Antibody variants against a bacterial four helix bundle protein

An arginine on one helix of a bacterial four helix bundle protein is the focus of this binding site. The starting antibody Fv surrounds it with acidic side chains, nonpolar side chains and backbone hydrogen bonds.

Target sequence: MKLDEFGALIKANELFDLVVEDILALERSFGIRRLADQQVGTADFIAANIEEGYGRGSQRVYAQFLIIARGSAQETKGPYGRMKHWFSAEKIEARQSLCDEIIGILTATITTLKSK

Starting antibody: VH: EVQLVESGGGLVQPGGSLRLSCAASGFTLGDQEMNWVRQAPGKGLEWVGEIDTIAGGTTTHYAESVKGRFTISRDDSKNSLYLQMNSLKTEDTAVYYCARSTIDTDDGSTVDFRLDPWGQGTTVTVSS VL: DIVMTQTPLSLSVTPGQPASISCKSSQSLLFDNGNSNLNWVLQKPGQSPQRLIYEVSNRDSGVPDRFSGSGSGTDFTLKISRVEAEDVGVYYCMQLYGDITFGQGTKLEIK

Co-folded model of the target and the binder:
């Protein structure tokens, strides 16, 4: 599967854009800047790790980077649950659901990289 | 039984060329990661390169010591791996092994990697 | 290429005594999640190499618990708590962070 057709990467890029949108909405909000900056970083690392693993050109290294990318998706998901003072429950659920979709695709992909 | 058998080794002059073959039986090479590893007389193991498949495309990687001179390829119809060696040097003298990569990502937390099986090797001697 | 440096290159051990082999990499093998892709393999006389330990410290199935691996980043160690006659051969560390490279090997002999 070519990288630009990989559902996890497509969704990771969509998630990153939504995270940036959310963080821009928090402009000047008291006490959240550090968490917001971390959120942008962890969301970016999902795509970045998928891309680096693919660029290495071997299944064993790809699997390692996909495991790391999935960890970043989990780290993006968690903090949204603590943002109920800034975002609606509906938005938080949508972001966490998108993280779960990415986690699901990465988990399935990691499993299929097993030797037969 | 899963097996790899190398062939094509021999005596060749510096600057010459040689093509090694690795025939697989008991499994399909297909999209498996395959490696060439060599061992010079009285020396340790040296990885030569790999051929793999990612996203349906073939990829190859080579050790710096052979890059630009050696080419790995495979032929699915013959279930065989090849090593084309050009511009051979005396330091390329070794027993050459092919080996299959086996990976397991069980719980999704570790990459359990090994080379298994190995062939029995074919000897290349580069001497004037 | 990542250079793997093993010490010692030769080791002669009385049966029942411990042995320790060091492996140093020219760059960190550490991934962001804390994993290091470092394996230990043993090549017994006349045999193909067989894996002992993967990802620094995980013993392969059937490997006795007298073998242990440790380390992180650039410095790794294989220990054998009590060497036995069947342990003779050449031990290699093997990194998988980038393109595969082996250490020089450590020949273990019984004194």
């Amino acid at each position: 599967m070519k990288l630009d057709e990989f559902g996890a990467l497509i969704k990771a890029n969509e998630l990153f854009d939504l995270v940036v949108e959310d963080i821009l909405a928090l402009e000047r909000s008291f006490g959240i800047r550090r968490l917001a900056d971390q959120q942008v970083g962890t969301a970016d690392f999902i795509a970045a790790n998928i891309e680096e693993g693919y660029g290495r050109g071997s299944q064993r290294v790809y699997a390692q980077f996909l495991i790391i990318a999935r960890g970043s998706a989990q780290e993006t998901k968690g903090p949204y649950g603590r943002m109920k003072h800034w975002f609606s429950a509906e938005k938080i659920e949508a972001r966490q659901s998108l993280c779960d979709e990415i986690i699901g695709i990465l988990t399935a992909t990691i499993t299929t990289l097993k030797s037969k | 039984e899963v097996q790899l058998v190398e062939s094509g080794g021999g005596l060749v002059q510096p600057g010459g060329s040689l093509r090694l073959s690795c025939a697989a039986s008991g499994f399909t090479l297909g999209d498996q990661e395959m490696n060439w590893v060599r061992q010079a007389p009285g020396k340790g193991l040296e990885w030569v390169g790999e051929i793999d498949t990612i996203a349906g495309g073939t990829t190859t990687h080579y050790a710096e010591s052979v890059k630009g001179r050696f080419t790995i390829s495979r032929d699915d119809s013959k279930n065989s791996l090849y090593l084309q060696m050009n511009s051979l040097k005396t330091e390329d003298t070794a027993v050459y092994y092919c080996a299959r990569s086996t990976i397991d990502t069980d719980d999704g937390s570790t990459v359990d990697f090994r080379l298994d099986p190995w062939g029995q090797g074919t000897t290349v001697t580069v001497s004037s | 290429d990542i250079v793997m440096t093993q010490t010692p290159l030769s080791l002669s051990v009385t049966p029942g005594q411990p042995a320790s082999i060091s492996c140093k990499s020219s760059q960190s093998l550490l991934f962001d999640n804390g994993n290091s892709n470092l394996n230990w393999v043993l090549q017994k006389p006349g045999q193909s190499p067989q894996r002992l330990i993967y990802e620094v410290s995980n013993r392969d199935s059937g490997v006795p618990d007298r073998f242990s691996g440790s380390g992180s980043g650039t410095d790794f160690t294989l220990k054998i708590s009590r060497v036995e006659a069947e342990d003779v051969g050449v031990y290699y560390c093997m990194q998988l962070y980038g393109d595969i490279t082996f250490g020089q090997g450590t020949k273990l002999e019984i004194k």

All structures described here, and every gain, loss or lack of change, are computed estimates rather than measurements. The prefixes H: and L: mark heavy and light chain residues, target residues have no prefix, and numbering is sequential along each chain. The arginine, R60, forms salt bridges with H:E33 and H:E50. Each variant is built on and compared with the current lead, initially the starting antibody.

The first mutation, L:I100W, replaces a CDR-L3 isoleucine that rests against R60. Predicted affinity is much lower. The variant cannot be placed reliably on the target, and a likely reason is that the bulky indole does not fit the crowded surroundings of the arginine.

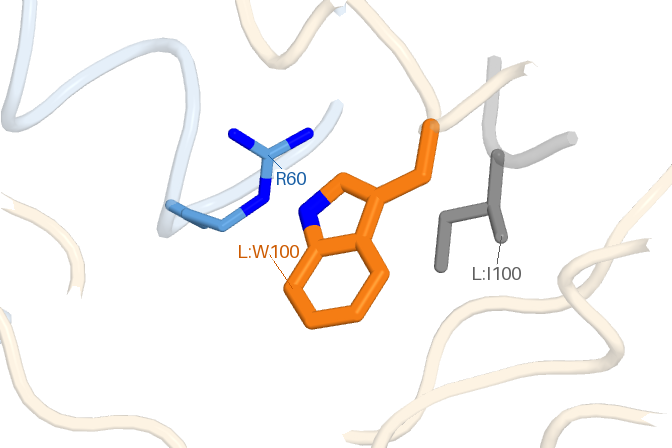
L:I100W beside R60, with the old side chain gray, the new one orange and the target blue. The close-ups each come from a single predicted structure, whose polar contacts are dashed; the text goes by what most predictions agree on, which may be fewer bonds.

H:D52I changes a CDR-H2 aspartate that lies against Q59 and hydrogen bonds to its backbone and side chain. The calculation strongly disfavors it and yields no dependable binding geometry. An isoleucine side chain cannot accept hydrogen bonds, so it probably leaves polar groups of Q59 without a partner.

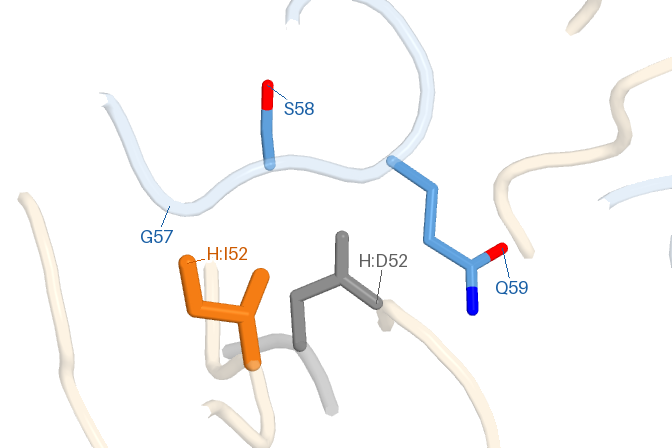
H:D52I with G57, S58 and Q59.

Further along CDR-H2, H:A55R replaces an alanine that touches M1 and Y54 and shares a backbone hydrogen bond with M1. This variant has far lower predicted affinity. No convincing complex emerges, which suggests that a long, charged side chain suits this largely nonpolar patch poorly.

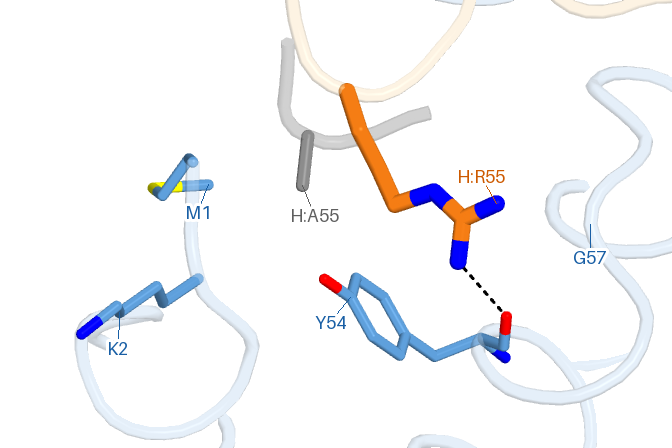
H:A55R with M1, K2, Y54 and G57.

In CDR-H3, H:T105I replaces a threonine that contacts I110 and hydrogen bonds to its backbone. Predicted affinity is higher, and the variant becomes the current lead. Isoleucine gives up the hydrogen bond but reaches I67 and K114 as well as I110, and the broader nonpolar contact plausibly outweighs the loss. Nearby, S115 loses a hydrogen bond with H:Q32 and gains one with the backbone of H:I103.

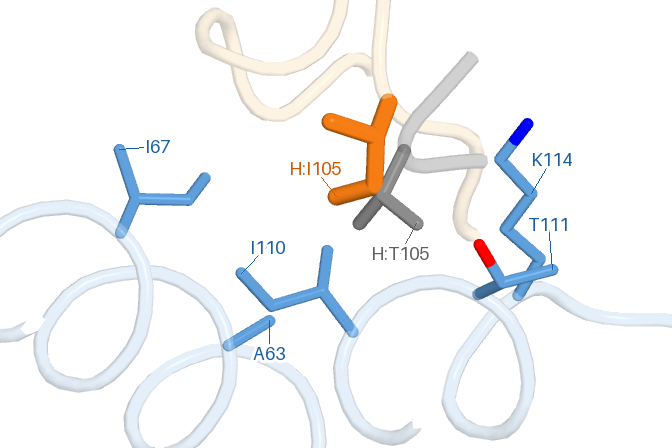
H:T105I among A63, I67, I110, T111 and K114.

H:Q32S shortens a CDR-H1 glutamine that now only grazes S115. The mutation is strongly disfavored by the calculation. Serine makes no lasting target contact, and the neighboring H:D31 loses its backbone hydrogen bond to Q59. The glutamine may therefore matter more for holding the loop in position than for its own contact.

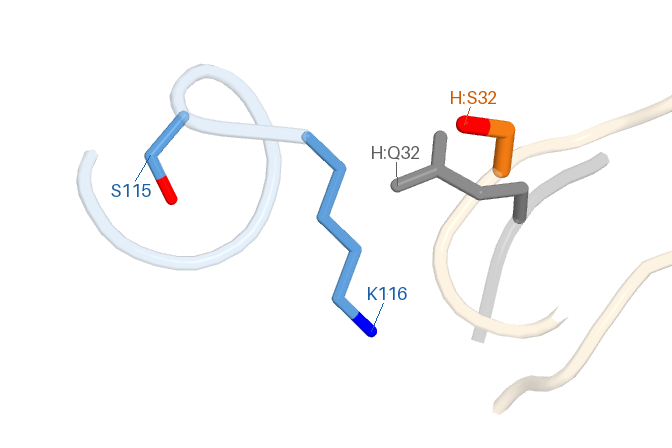
H:Q32S near S115 and K116.

H:A55L puts leucine in place of the alanine lying against M1 and Y54. The calculation favors this variant, which takes over as the current lead. Leucine contacts M1, L3, F6 and Y54 and makes a backbone hydrogen bond with M1. Elsewhere, H:E33 gains hydrogen bonds to the backbone of Q59 and R60, and H:D52 meets S58, while L:L96 loses its backbone bond to R60. Taken with H:A55R, the result suggests that this patch has room for a larger side chain if it is hydrophobic.

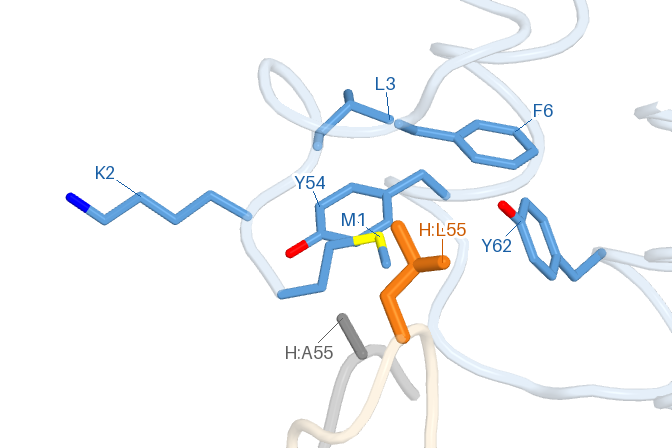
H:A55L with M1, L3, F6, Y54 and Y62.

H:S101G removes the side chain of a CDR-H3 serine whose backbone hydrogen bonds to S115. Predicted affinity is essentially unchanged, so serine stays. Glycine only brushes S115, and H:E33 loses some of its contacts with Q59 and R60. New packing of H:T102 against S115 and a restored bond from L:L96 to R60 may compensate.

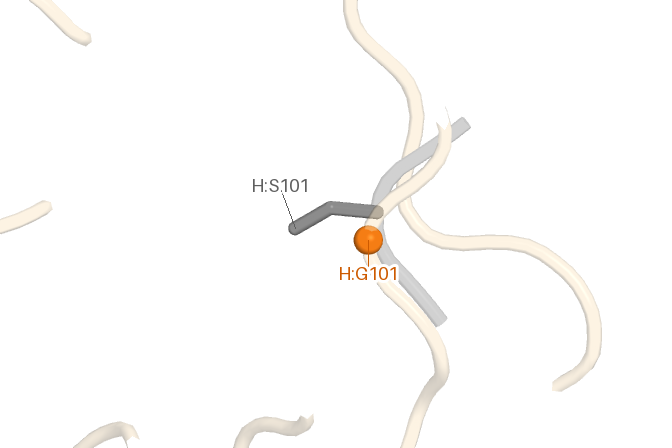
The site of H:S101G.

In CDR-L1, L:F31L replaces a phenylalanine that sits against Q64, F65 and I68. The result is a much lower predicted affinity, with no well-defined complex. Although leucine is also hydrophobic, it probably cannot cover this helical surface as the broad, flat ring does.

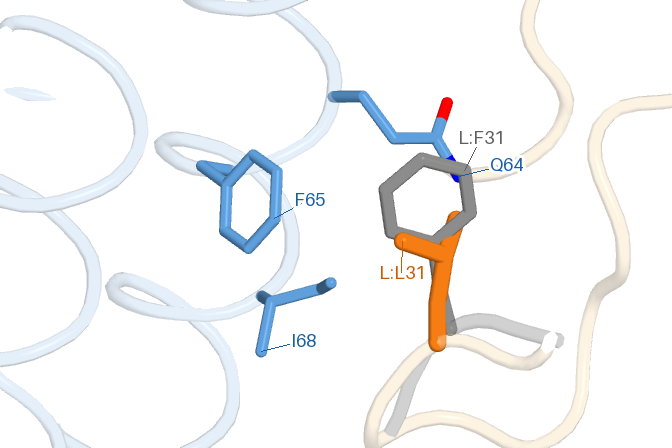
L:F31L with Q64, F65 and I68.

L:N33Q lengthens a CDR-L1 asparagine that contacts I68. The calculation disfavors it by a wide margin. Glutamine leaves I68 for a faint contact with E75, and the antibody shifts on the target. H:E50 and H:H61 form new interactions with R56, while H:E33 trades its bonds to the Q59 and R60 backbone for a bond to S58. The extra methylene seems hard to accommodate in the original arrangement.

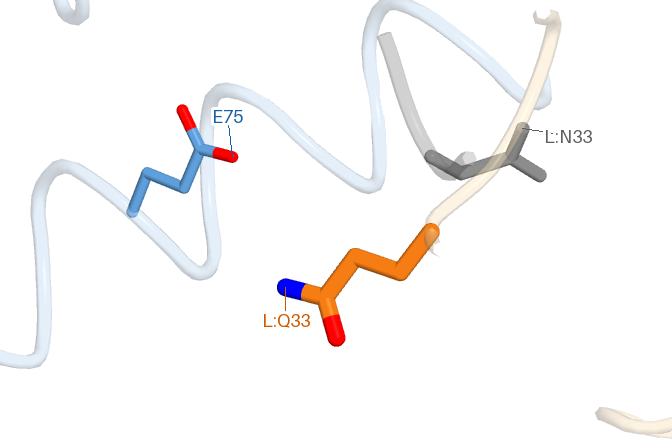
L:N33Q near E75, with the previous antibody superimposed on the variant's pose.

L:E55S replaces a CDR-L2 glutamate in marginal contact with Q64. It is neither favored nor disfavored by the calculation, and the current lead stands. Serine has no persistent contact with the target, suggesting that the negative charge contributes little here.

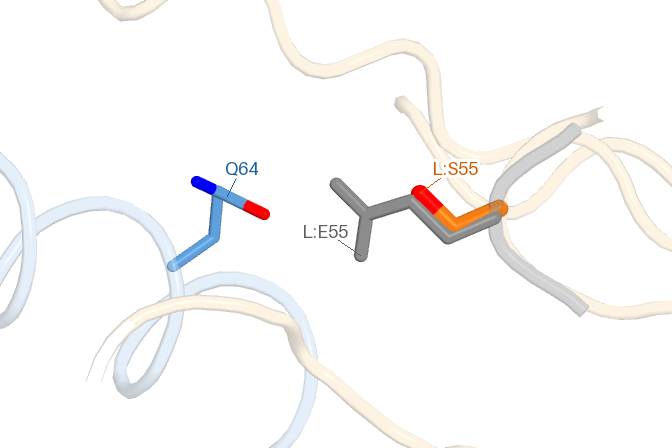
L:E55S near Q64.

L:N35L alters a CDR-L1 asparagine that also just reaches Q64. Predicted affinity stays about level, and asparagine is retained. Leucine does not settle against the target, perhaps because no nonpolar surface is within easy reach.

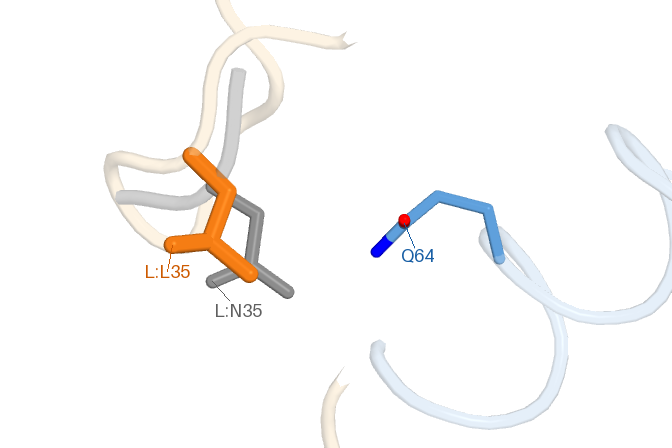
L:N35L near Q64.

The adjacent mutation L:S36T adds a methyl group to a serine with no stable target contact. This variant has higher predicted affinity and becomes the current lead. Threonine does not engage the target either, so direct contacts do not explain the gain. Its branched side chain may adjust CDR-L1, since L:N35 now rests against Q64. In the heavy chain, H:E33 moves its packing from R60 to Q59 and adds a backbone bond to Q59, while H:D52 loses its bond to the Q59 side chain and H:I54 its contact with S58.

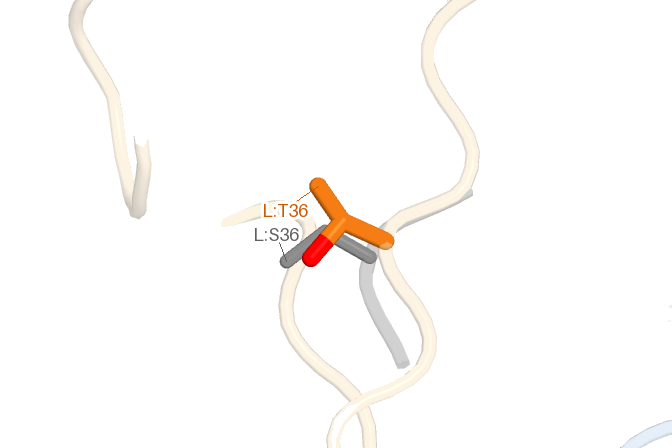
The site of L:S36T.

H:S109Q enlarges a CDR-H3 serine at the fringe of I67 and R70. The calculation shows no clear preference, and the mutation is not kept. Despite its length, glutamine touches the same residues just as lightly, so it may point mostly toward solvent.

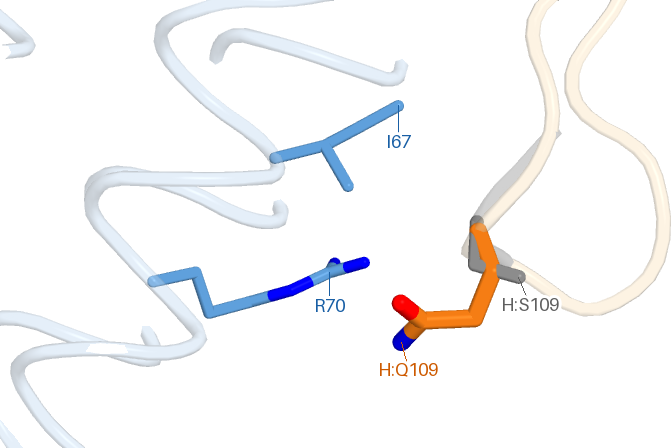
H:S109Q with I67 and R70.

In CDR-L3, L:L96Y replaces a leucine lying alongside R60. Predicted affinity is similar, and leucine remains. Tyrosine preserves the packing and adds a hydrogen bond to R60 through its backbone. The position appears to tolerate a ring without profiting from it.

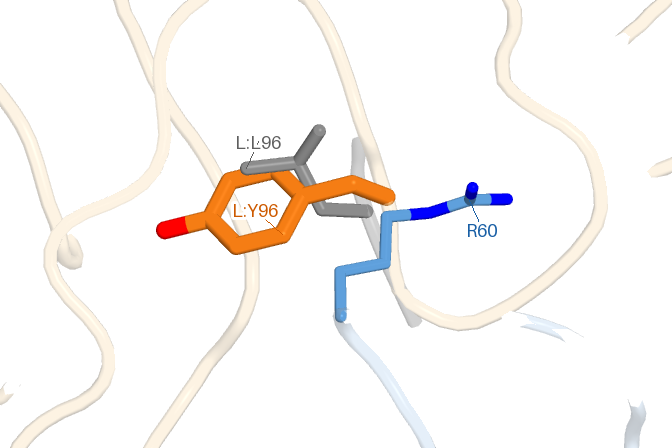
L:L96Y beside R60.

H:D31P changes a CDR-H1 aspartate whose backbone hydrogen bonds to Q59. The effect on predicted affinity is negligible, leaving the current lead in place. Proline keeps that bond, and H:I54 regains contact with S58. The bond presumably uses the backbone carbonyl, which proline also offers.

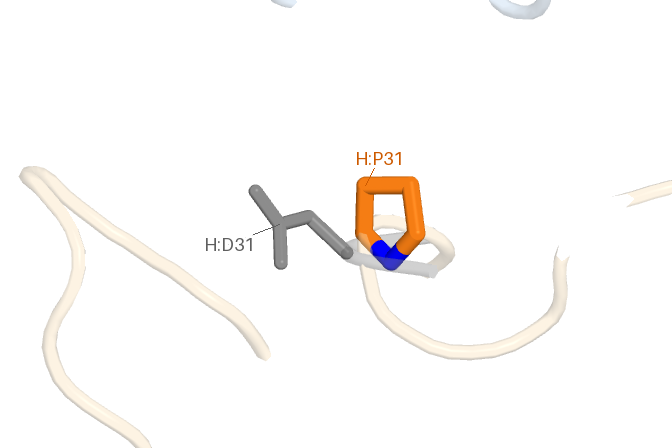
The site of H:D31P.

H:S109T introduces a branch at the serine that skims I67 and R70. Predicted affinity hardly moves, and serine is kept. Threonine makes the same glancing contacts as serine and glutamine, consistent with a peripheral position that accepts various polar side chains.

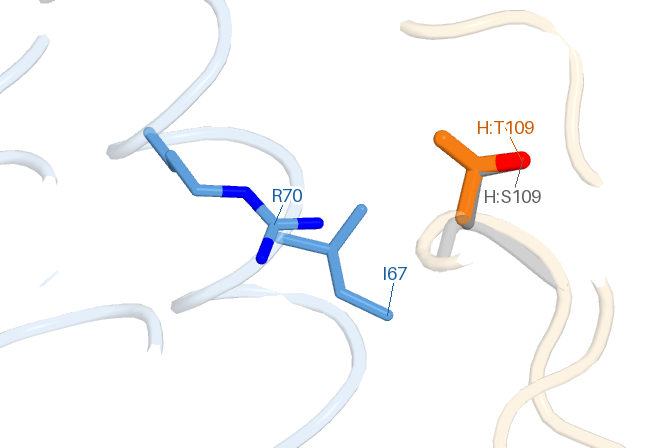
H:S109T with I67 and R70.

The best design overall carries H:T105I, H:A55L and L:S36T. Its predicted affinity is much higher than that of the starting antibody, and its interface is modelled with confidence.

Final antibody: VH: EVQLVESGGGLVQPGGSLRLSCAASGFTLGDQEMNWVRQAPGKGLEWVGEIDTILGGTTTHYAESVKGRFTISRDDSKNSLYLQMNSLKTEDTAVYYCARSTIDIDDGSTVDFRLDPWGQGTTVTVSS VL: DIVMTQTPLSLSVTPGQPASISCKSSQSLLFDNGNTNLNWVLQKPGQSPQRLIYEVSNRDSGVPDRFSGSGSGTDFTLKISRVEAEDVGVYYCMQLYGDITFGQGTKLEIK

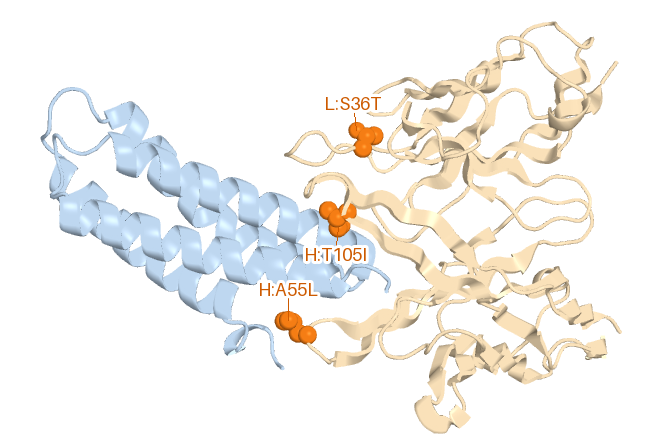
The final complex, with the target pale blue, the antibody pale orange and the side chains that differ from the start as orange spheres.

Against this target, the predictions favor a polar center flanked by hydrophobic contacts. At the center, R60 pairs with the acidic H:E33 and H:E50 and is enclosed by H:I103, H:F113, L:L96 and L:I100. The neighboring Q59 has hydrogen bond partners in H:E33, H:D52 and the backbone of H:D31. On the flanks, the calculation prefers leucine at H:55 for the patch of M1, L3, F6 and Y54, isoleucine at H:105 for I67, I110 and K114, and phenylalanine at L:31 for Q64, F65 and I68. It also prefers glutamine at H:32 and threonine at L:36 over serine, possibly because they support their loops.

The changes predicted to be costly are a bulky ring at L:100, a nonpolar replacement for H:D52, arginine at H:55, loss of the ring at L:31, a longer amide at L:33 and a shorter side chain at H:32. The mutations tried at H:31, H:101, H:109, L:35, L:55 and L:96 are tolerated but bring no predicted gain.